The starting design was a 78-residue helical minibinder that sat against a bacterial N-acetyltransferase domain-containing protein, mainly through its second and third helices.

Target sequence: MIIEPVDDISPCHALRRAVFIEEQGISEPEEWDDLDSGAIHLLAYEGQTPLGTARLIIAGTTGKIGRLCVAKSARGTGLGAALVTEACLRLKARGCSRAYLSAQTYAIPFYERLGFTAYGEDYDDAGIPHRDMEKPL

Starting binder sequence: LEFVEKMLKSKSTKLFDKLLKLAVETGTEEESEFIFDYFFYFMTDEESARKGLEMIYNVVSKNPKAFAEFEEIVKQIQ

Folding the sequences together gives this model.
């Protein structure tokens, strides 16, 4: 299994559509923002089969990890953690001193085990409680 | 088995959070990573929710203190 940045983001978009739009019911305008063309897109794959993706956006020395999703067939394998770990390595290599993400509140323990710390207050995003989380790189 | 169906019907995020926290505190790092792959999708994919809850049970049932706490949480469903 390989996790790396890709130039052809069609597999990343296919994964995001399957998970965020089709499974989770996120609307097309909420999912497809203007930020993909300027972002780094990680693809996790085995052979020719896409299994997961994350989107990295760098602003100054902060790298935002978003659009993290795992194909249904690859769930329960630890791929979510592998994607976040690789994202942090790639952001550090690109000069970031800090990783940032917006976490669903029940996922906070997962990100804490990966070295993220929650801060600020709970807030609503698409009807789901969220918290800001960060990790020094 | 029966708690899985009750949890799926209840969709209680509070009880979900308690079960997830208990499993993460009880299991290994690897087991936590496996559970989280399922639990990101609990509210939107029933198959993932079922598999995640079954994995939680497998983790906590091996530890008598964790299992006692698990049983107290499950009593709160309904």

Binding was never measured, and every structure and outcome described here came from a model that predicts structures.

The binder's third helix lay along the target loop running from Arg75 to Gly78, where binder Asp37 hydrogen-bonded to the target backbone from Gly76 through Gly80. Binder Phe34, Tyr38 and Tyr41 flanked this loop, while binder Phe36 and Phe40 met the target helix carrying Phe110. From the second helix, Asp17 and Val24 reached target Tyr106 and Arg113, respectively, and binder Asp45 formed salt bridges with target Lys72 and Arg75. Each trial was made from the best design so far, termed the baseline, and compared with it.

The first trial, D17Y, was computed to be favorable. In the binder's second helix, Asp17 had touched only target Tyr106, whereas the tyrosine also lay against Thr105 and Pro109. The larger aromatic side chain probably covered this helical surface more fully. The backbone of binder Gly27 also gained a hydrogen bond to target Arg113, and the mutation entered the baseline.

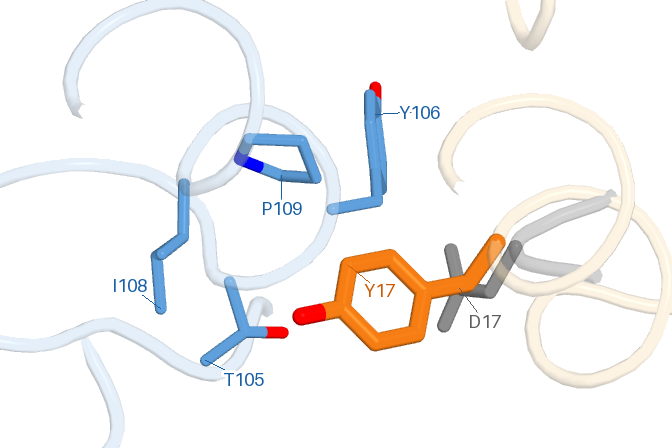
Binder mutation D17Y, with the old side chain in gray, the new one in orange, and target Thr105, Tyr106, Ile108 and Pro109 in blue. These views use one predicted model apiece and draw its polar contacts as dashes; some don't hold up in repeat predictions, and the text doesn't count them.

Y41L, in the third helix, was computed to be unfavorable. Tyr41 had rested on target Val19 and Arg75 and hydrogen-bonded to the backbone of Val70. Leucine kept Arg75 but otherwise met target Glu23 and Gln24, suggesting that the reach and hydroxyl of tyrosine mattered. Although the backbone of binder Phe40 gained a hydrogen bond to target Tyr106, the variant was discarded.

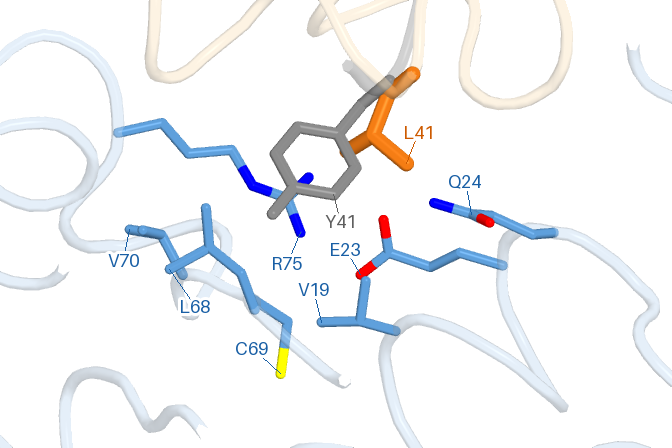
Y41L beside target Val19, Glu23, Gln24, Val70 and Arg75.

The double mutation E29W/D37Q was computed to be strongly unfavorable and was dropped. The binder could no longer be placed reliably, so no new contacts could be assigned. Of these third-helix residues, Glu29 had only grazed target Arg113, while Asp37 had bonded along the backbone from Gly76 to Gly80. Loss of the aspartate was the likelier cause, though the mutations were not separated.

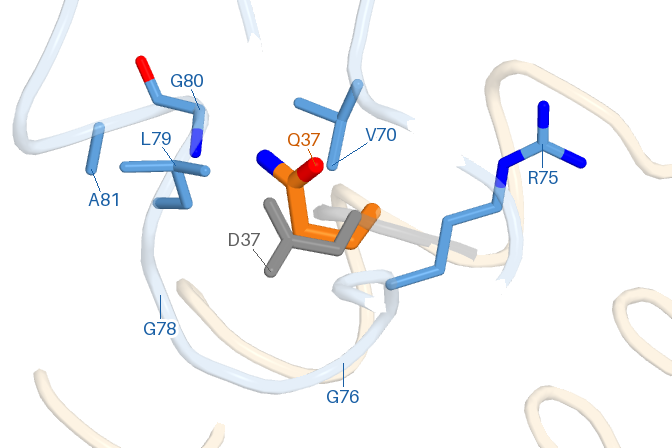
D37Q with target Arg75, Gly76, Gly78, Leu79 and Gly80.

For F36W/D37N, the computed effect was also strongly unfavorable, again without a trustworthy placement. In the baseline, which was retained, binder Phe36 nestled among target Leu68, Gly80, Ala81, Phe110 and Tyr111. Asparagine at position 37 preserved the size of aspartate but removed its charge, which suits the backbone amides at the start of a helix. That loss could explain the result, but so could crowding by tryptophan.

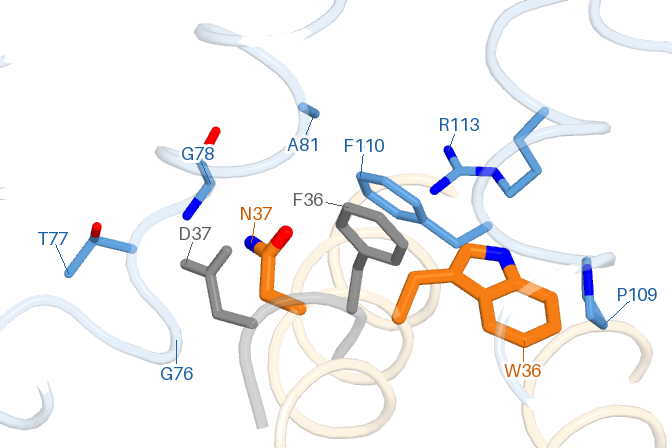
F36W/D37N with target Gly76, Thr77, Gly78, Ala81 and Phe110.

L20W/Y41E was computed to be unfavorable and was set aside. Binder Trp20 exchanged the leucine's packing against target Tyr106 and Phe110 for a hydrogen bond to the Tyr106 backbone. Binder Glu41 bonded to target Gln24 and paired with Arg75, but gave up Val19 and Val70 and approached the like-charged Glu23. Binder Asp45 meanwhile lost its own salt bridge to Arg75, so the new carboxylate may merely have displaced an existing partner.

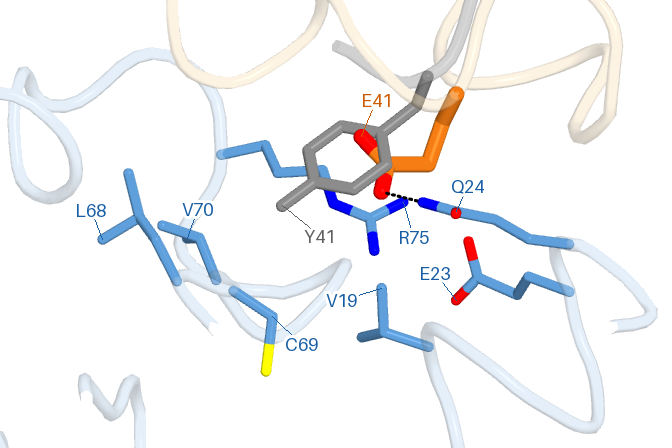
Y41E among target Val19, Glu23, Gln24, Val70 and Arg75.

The sixth trial, E33D/F40M, was computed to be strongly favorable. Within the third helix, Asp33 kept the contact with target Ala81 and added a salt bridge to Arg113, which lost its hydrogen bonds to the backbone of binder Val24 and Gly27. Binder Phe40 had touched target Leu68, Ala107 and Tyr111, whereas the flexible methionine settled against Leu68 and Val70. The second helix also gained contacts with target Ala107, Ile108 and Pro129. The ion pair, easier seating of the helices, or both may have contributed, and the mutations were carried forward together.

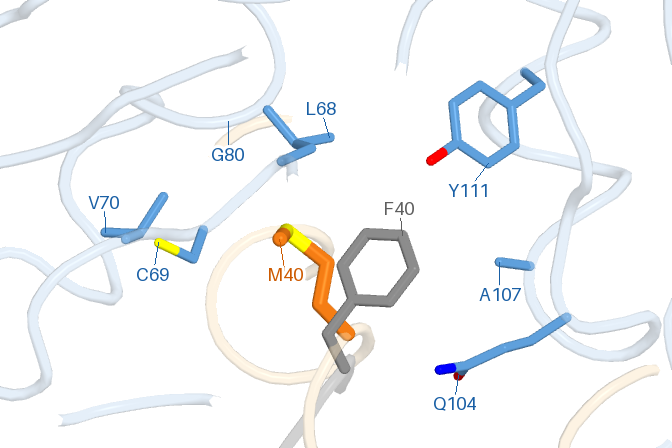
F40M with target Leu68, Val70, Gln104, Ala107 and Tyr111.

Against this baseline, T13Y/E29Y was computed to be unfavorable. Binder Tyr13 retained the threonine's contacts with target Tyr106 and Pro129, adding Ile128 and a hydrogen bond to the Gly127 backbone. Binder Tyr29 leaned on target Arg113 as the glutamate had. Elsewhere, the binder's Phe39 backbone bonded to target Tyr106, while its Tyr17 left target Ile108. These mostly added contacts did not explain the decline, and neither mutation was kept.

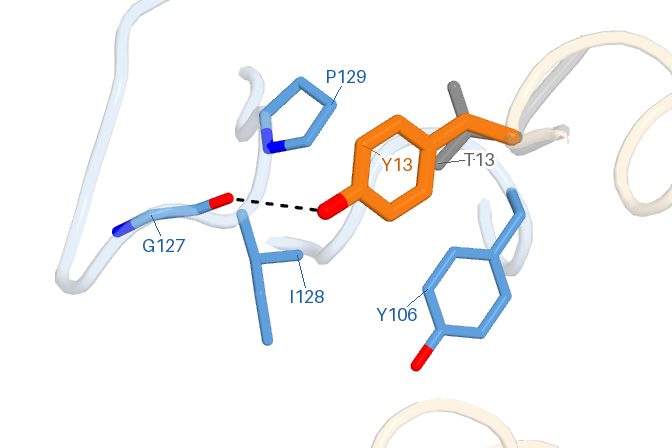
T13Y next to target Tyr106, Gly127, Ile128 and Pro129.

L20S, in the second helix, was computed to be favorable and was adopted. Leucine had lain against target Ala107 and Pro109; serine hydrogen-bonded to the Tyr106 backbone and touched Pro109 and Phe110. Binder Val24 and Ile35 now reached Phe110 as well. At target Arg113, binder Glu29 lost contact and Ser32 traded a hydrogen bond for packing. A small side chain plausibly let the helices approach, a benefit unavailable to the earlier tryptophan, which had also bonded to Tyr106.

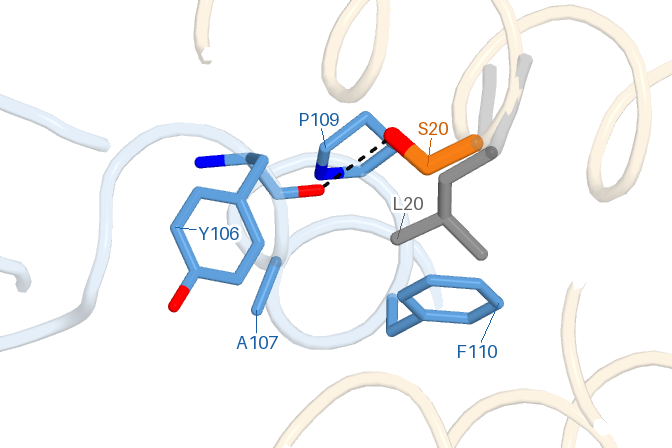
L20S facing target Tyr106, Ala107, Pro109 and Phe110.

The computed effect of F16M/F39I was favorable, and both mutations joined the baseline. Binder Met16 still touched target Tyr106, and binder Ile39 still touched Tyr106 and Phe110, while binder Glu29 regained target Arg113. Aliphatic side chains may have fitted around the target's rings more easily than two phenylalanines, but the nearly unchanged contacts offered no clear explanation.

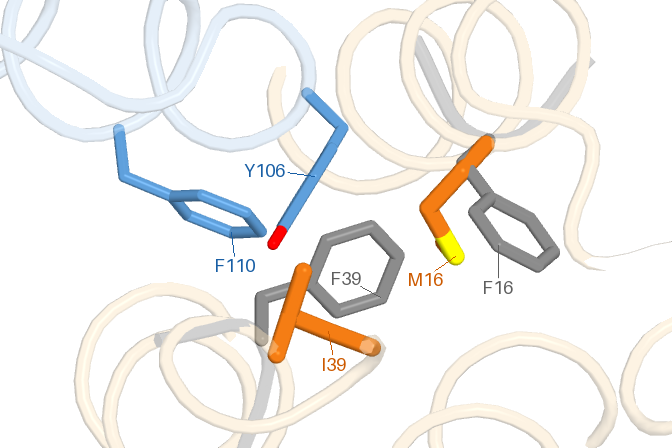
F16M/F39I with target Tyr106 and Phe110.

E29D/F36M was computed to be neutral. Binder Asp29 added a salt bridge to its contact with target Arg113, from which binder Ser32 withdrew. Binder Met36 kept the phenylalanine's contacts with target Ala81, Phe110 and Tyr111 and exchanged Gly80 for Leu114. A further acid may have offered little to an arginine already paired with binder Asp33. The baseline stood.

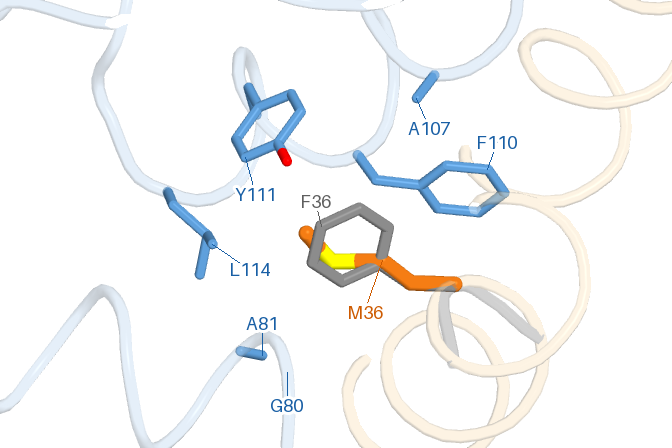
F36M among target Gly80, Ala81, Phe110, Tyr111 and Leu114.

T13P made no appreciable computed difference and was not retained. The threonine had touched target Tyr106 and Pro129, and proline kept only the latter. Position 13 lay at the start of the binder's second helix, where proline is usually tolerated, and its contact with Tyr106 appeared dispensable.

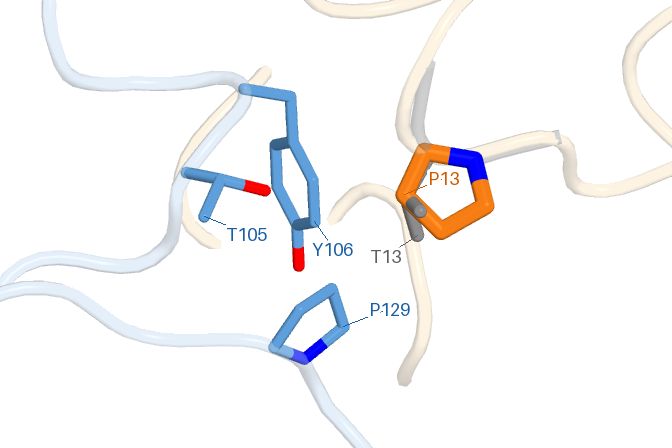
T13P near target Thr105, Tyr106 and Pro129.

In the twelfth trial, F34S was computed to be neutral, leaving the baseline unchanged. The binder's phenylalanine had spread across target Gly76, Thr77 and Gly78. Serine touched only Gly76 but hydrogen-bonded to its backbone. Either this bond offset the lost packing or the ring had contributed little.

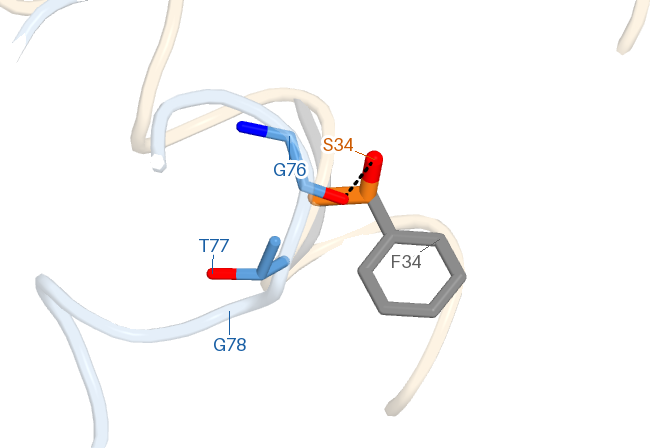
F34S against target Gly76, Thr77 and Gly78.

S12D/F34K was computed to be neither favorable nor unfavorable, and was not adopted. Binder position 12, in a loop, made no persistent target contact as serine or aspartate. Binder Lys34 kept target Gly76 and Thr77 but lost Gly78. Together with the serine result, this suggested that position 34 did not require a ring.

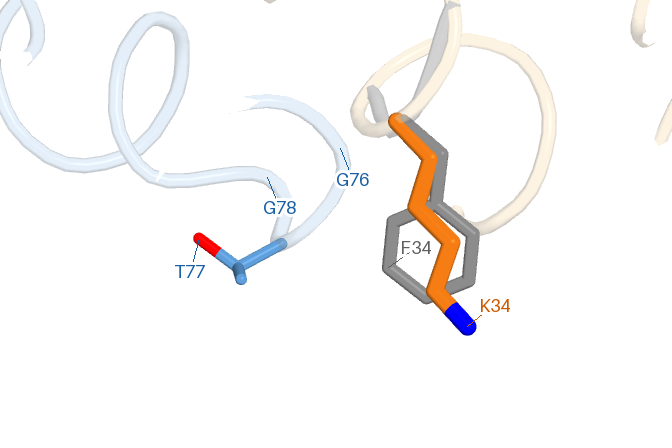
F34K alongside target Gly76, Thr77 and Gly78.

For F36Q, the computed outcome was neutral. Of the phenylalanine's target partners, Gly80, Ala81, Phe110 and Tyr111, glutamine retained only Phe110. The contacts did not explain why so much packing could be spared, although neighboring binder residues may have held the helix in place. Phe36 stayed in the baseline.

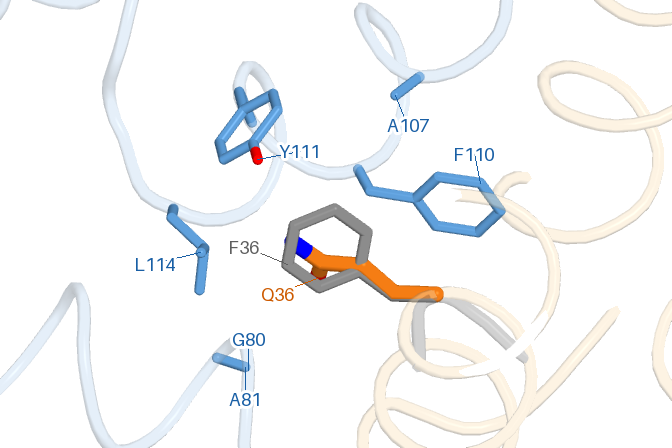
F36Q with target Gly80, Ala81, Phe110 and Tyr111.

Y17D/F34L was computed to be about level with the baseline and was not kept. Binder Asp17 gave up target Ile108 and Pro109 but hydrogen-bonded to Thr105 and the Tyr106 backbone, while binder Leu34 retained target Gly76 and Thr77 without Gly78. Binder Lys21 also left target Pro109, and binder Val24 and Ser32 left Arg113. The advantage of tyrosine in the first trial may thus have depended on the surrounding sequence, or the leucine may have masked its loss.

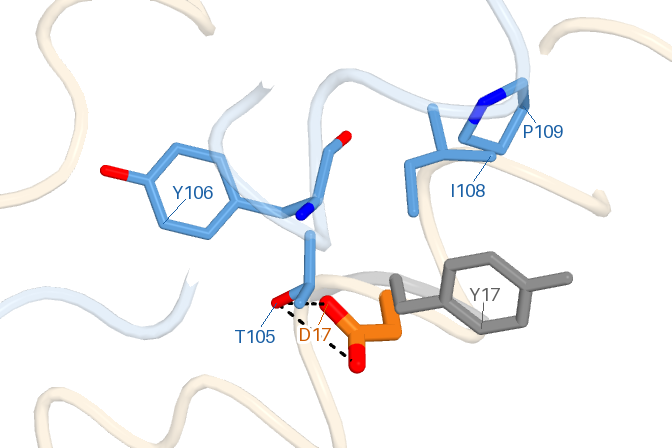
Y17D beside target Thr105, Tyr106, Ile108 and Pro109.

Tested alone, F36M was computed to be neutral and was not carried forward. Methionine again exchanged target Gly80 for Leu114 while preserving the contacts with Ala81, Phe110 and Tyr111. Its similarity to E29D/F36M implied that the Asp29 salt bridge in that pair had brought no net benefit.

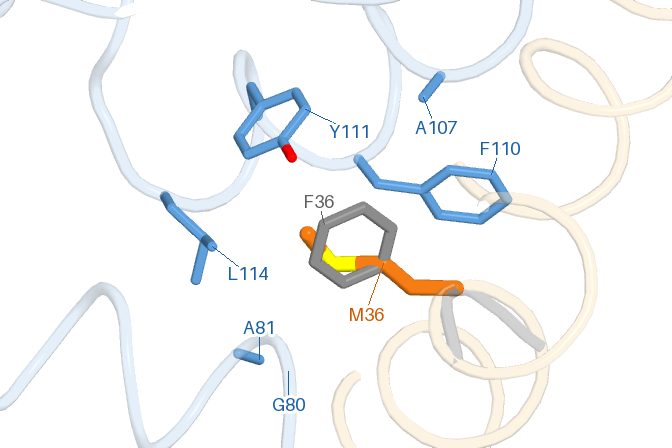
F36M with target Gly80, Ala81, Ala107, Phe110, Tyr111 and Leu114.

E47Q, in the binder's fourth helix, left the computed outcome essentially unchanged. Glu47 had formed a salt bridge with target Lys72, which glutamine only brushed. This ion pair probably contributed little, perhaps because binder Asp45 also engaged the lysine. The glutamate was retained.

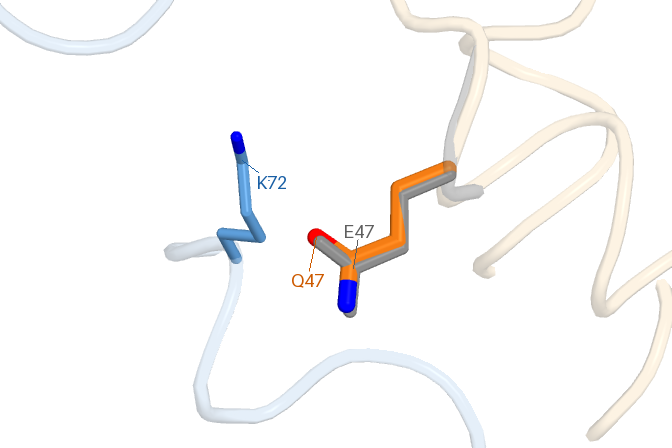
E47Q next to target Lys72.

The best design overall was therefore the one from the ninth trial, carrying F16M/D17Y/L20S/E33D/F39I/F40M. Together these mutations were computed to be strongly favorable relative to the start, and the interface was predicted with confidence.

Final binder sequence: LEFVEKMLKSKSTKLMYKLSKLAVETGTEEESDFIFDYIMYFMTDEESARKGLEMIYNVVSKNPKAFAEFEEIVKQIQ

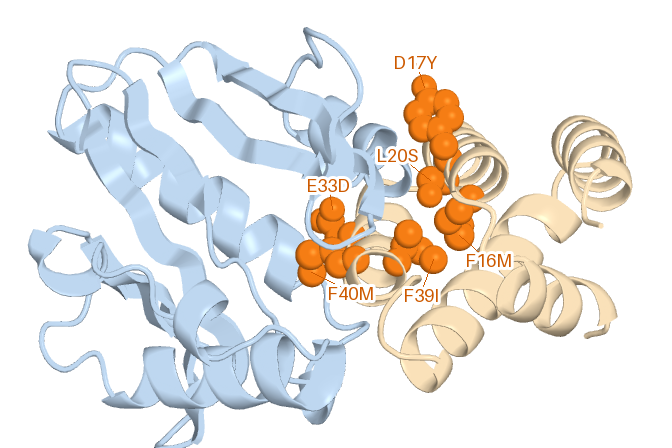
The whole final complex, with the target in pale blue, the binder in pale orange and the side chains that differ from the start as orange spheres.

Overall, the predictions favored a binder with aspartate at position 37, bonded to the target backbone from Gly76 to Gly80, and tyrosine at 41, reaching target Val19 and the Val70 backbone. Along the same helix, they favored Asp33 and Met40 as a pair, placing a short acid by target Arg113 and a flexible hydrophobic chain on Leu68 and Val70. Across the target surface from Tyr106 to Phe110, they preferred a small hydrogen-bonding serine at binder position 20, the aliphatic pair Met16 and Ile39 and, at least in the starting context, tyrosine at 17.

The predictions argued against leucine at binder position 41 and against the combinations L20W/Y41E and T13Y/E29Y. Replacing Asp37 appeared the greatest risk, although it was only tested alongside a new tryptophan. Binder positions 12, 34 and 47 tolerated the substitutions tried, and position 36 accepted methionine or glutamine. Additional contacts or salt bridges did not by themselves ensure better predicted binding.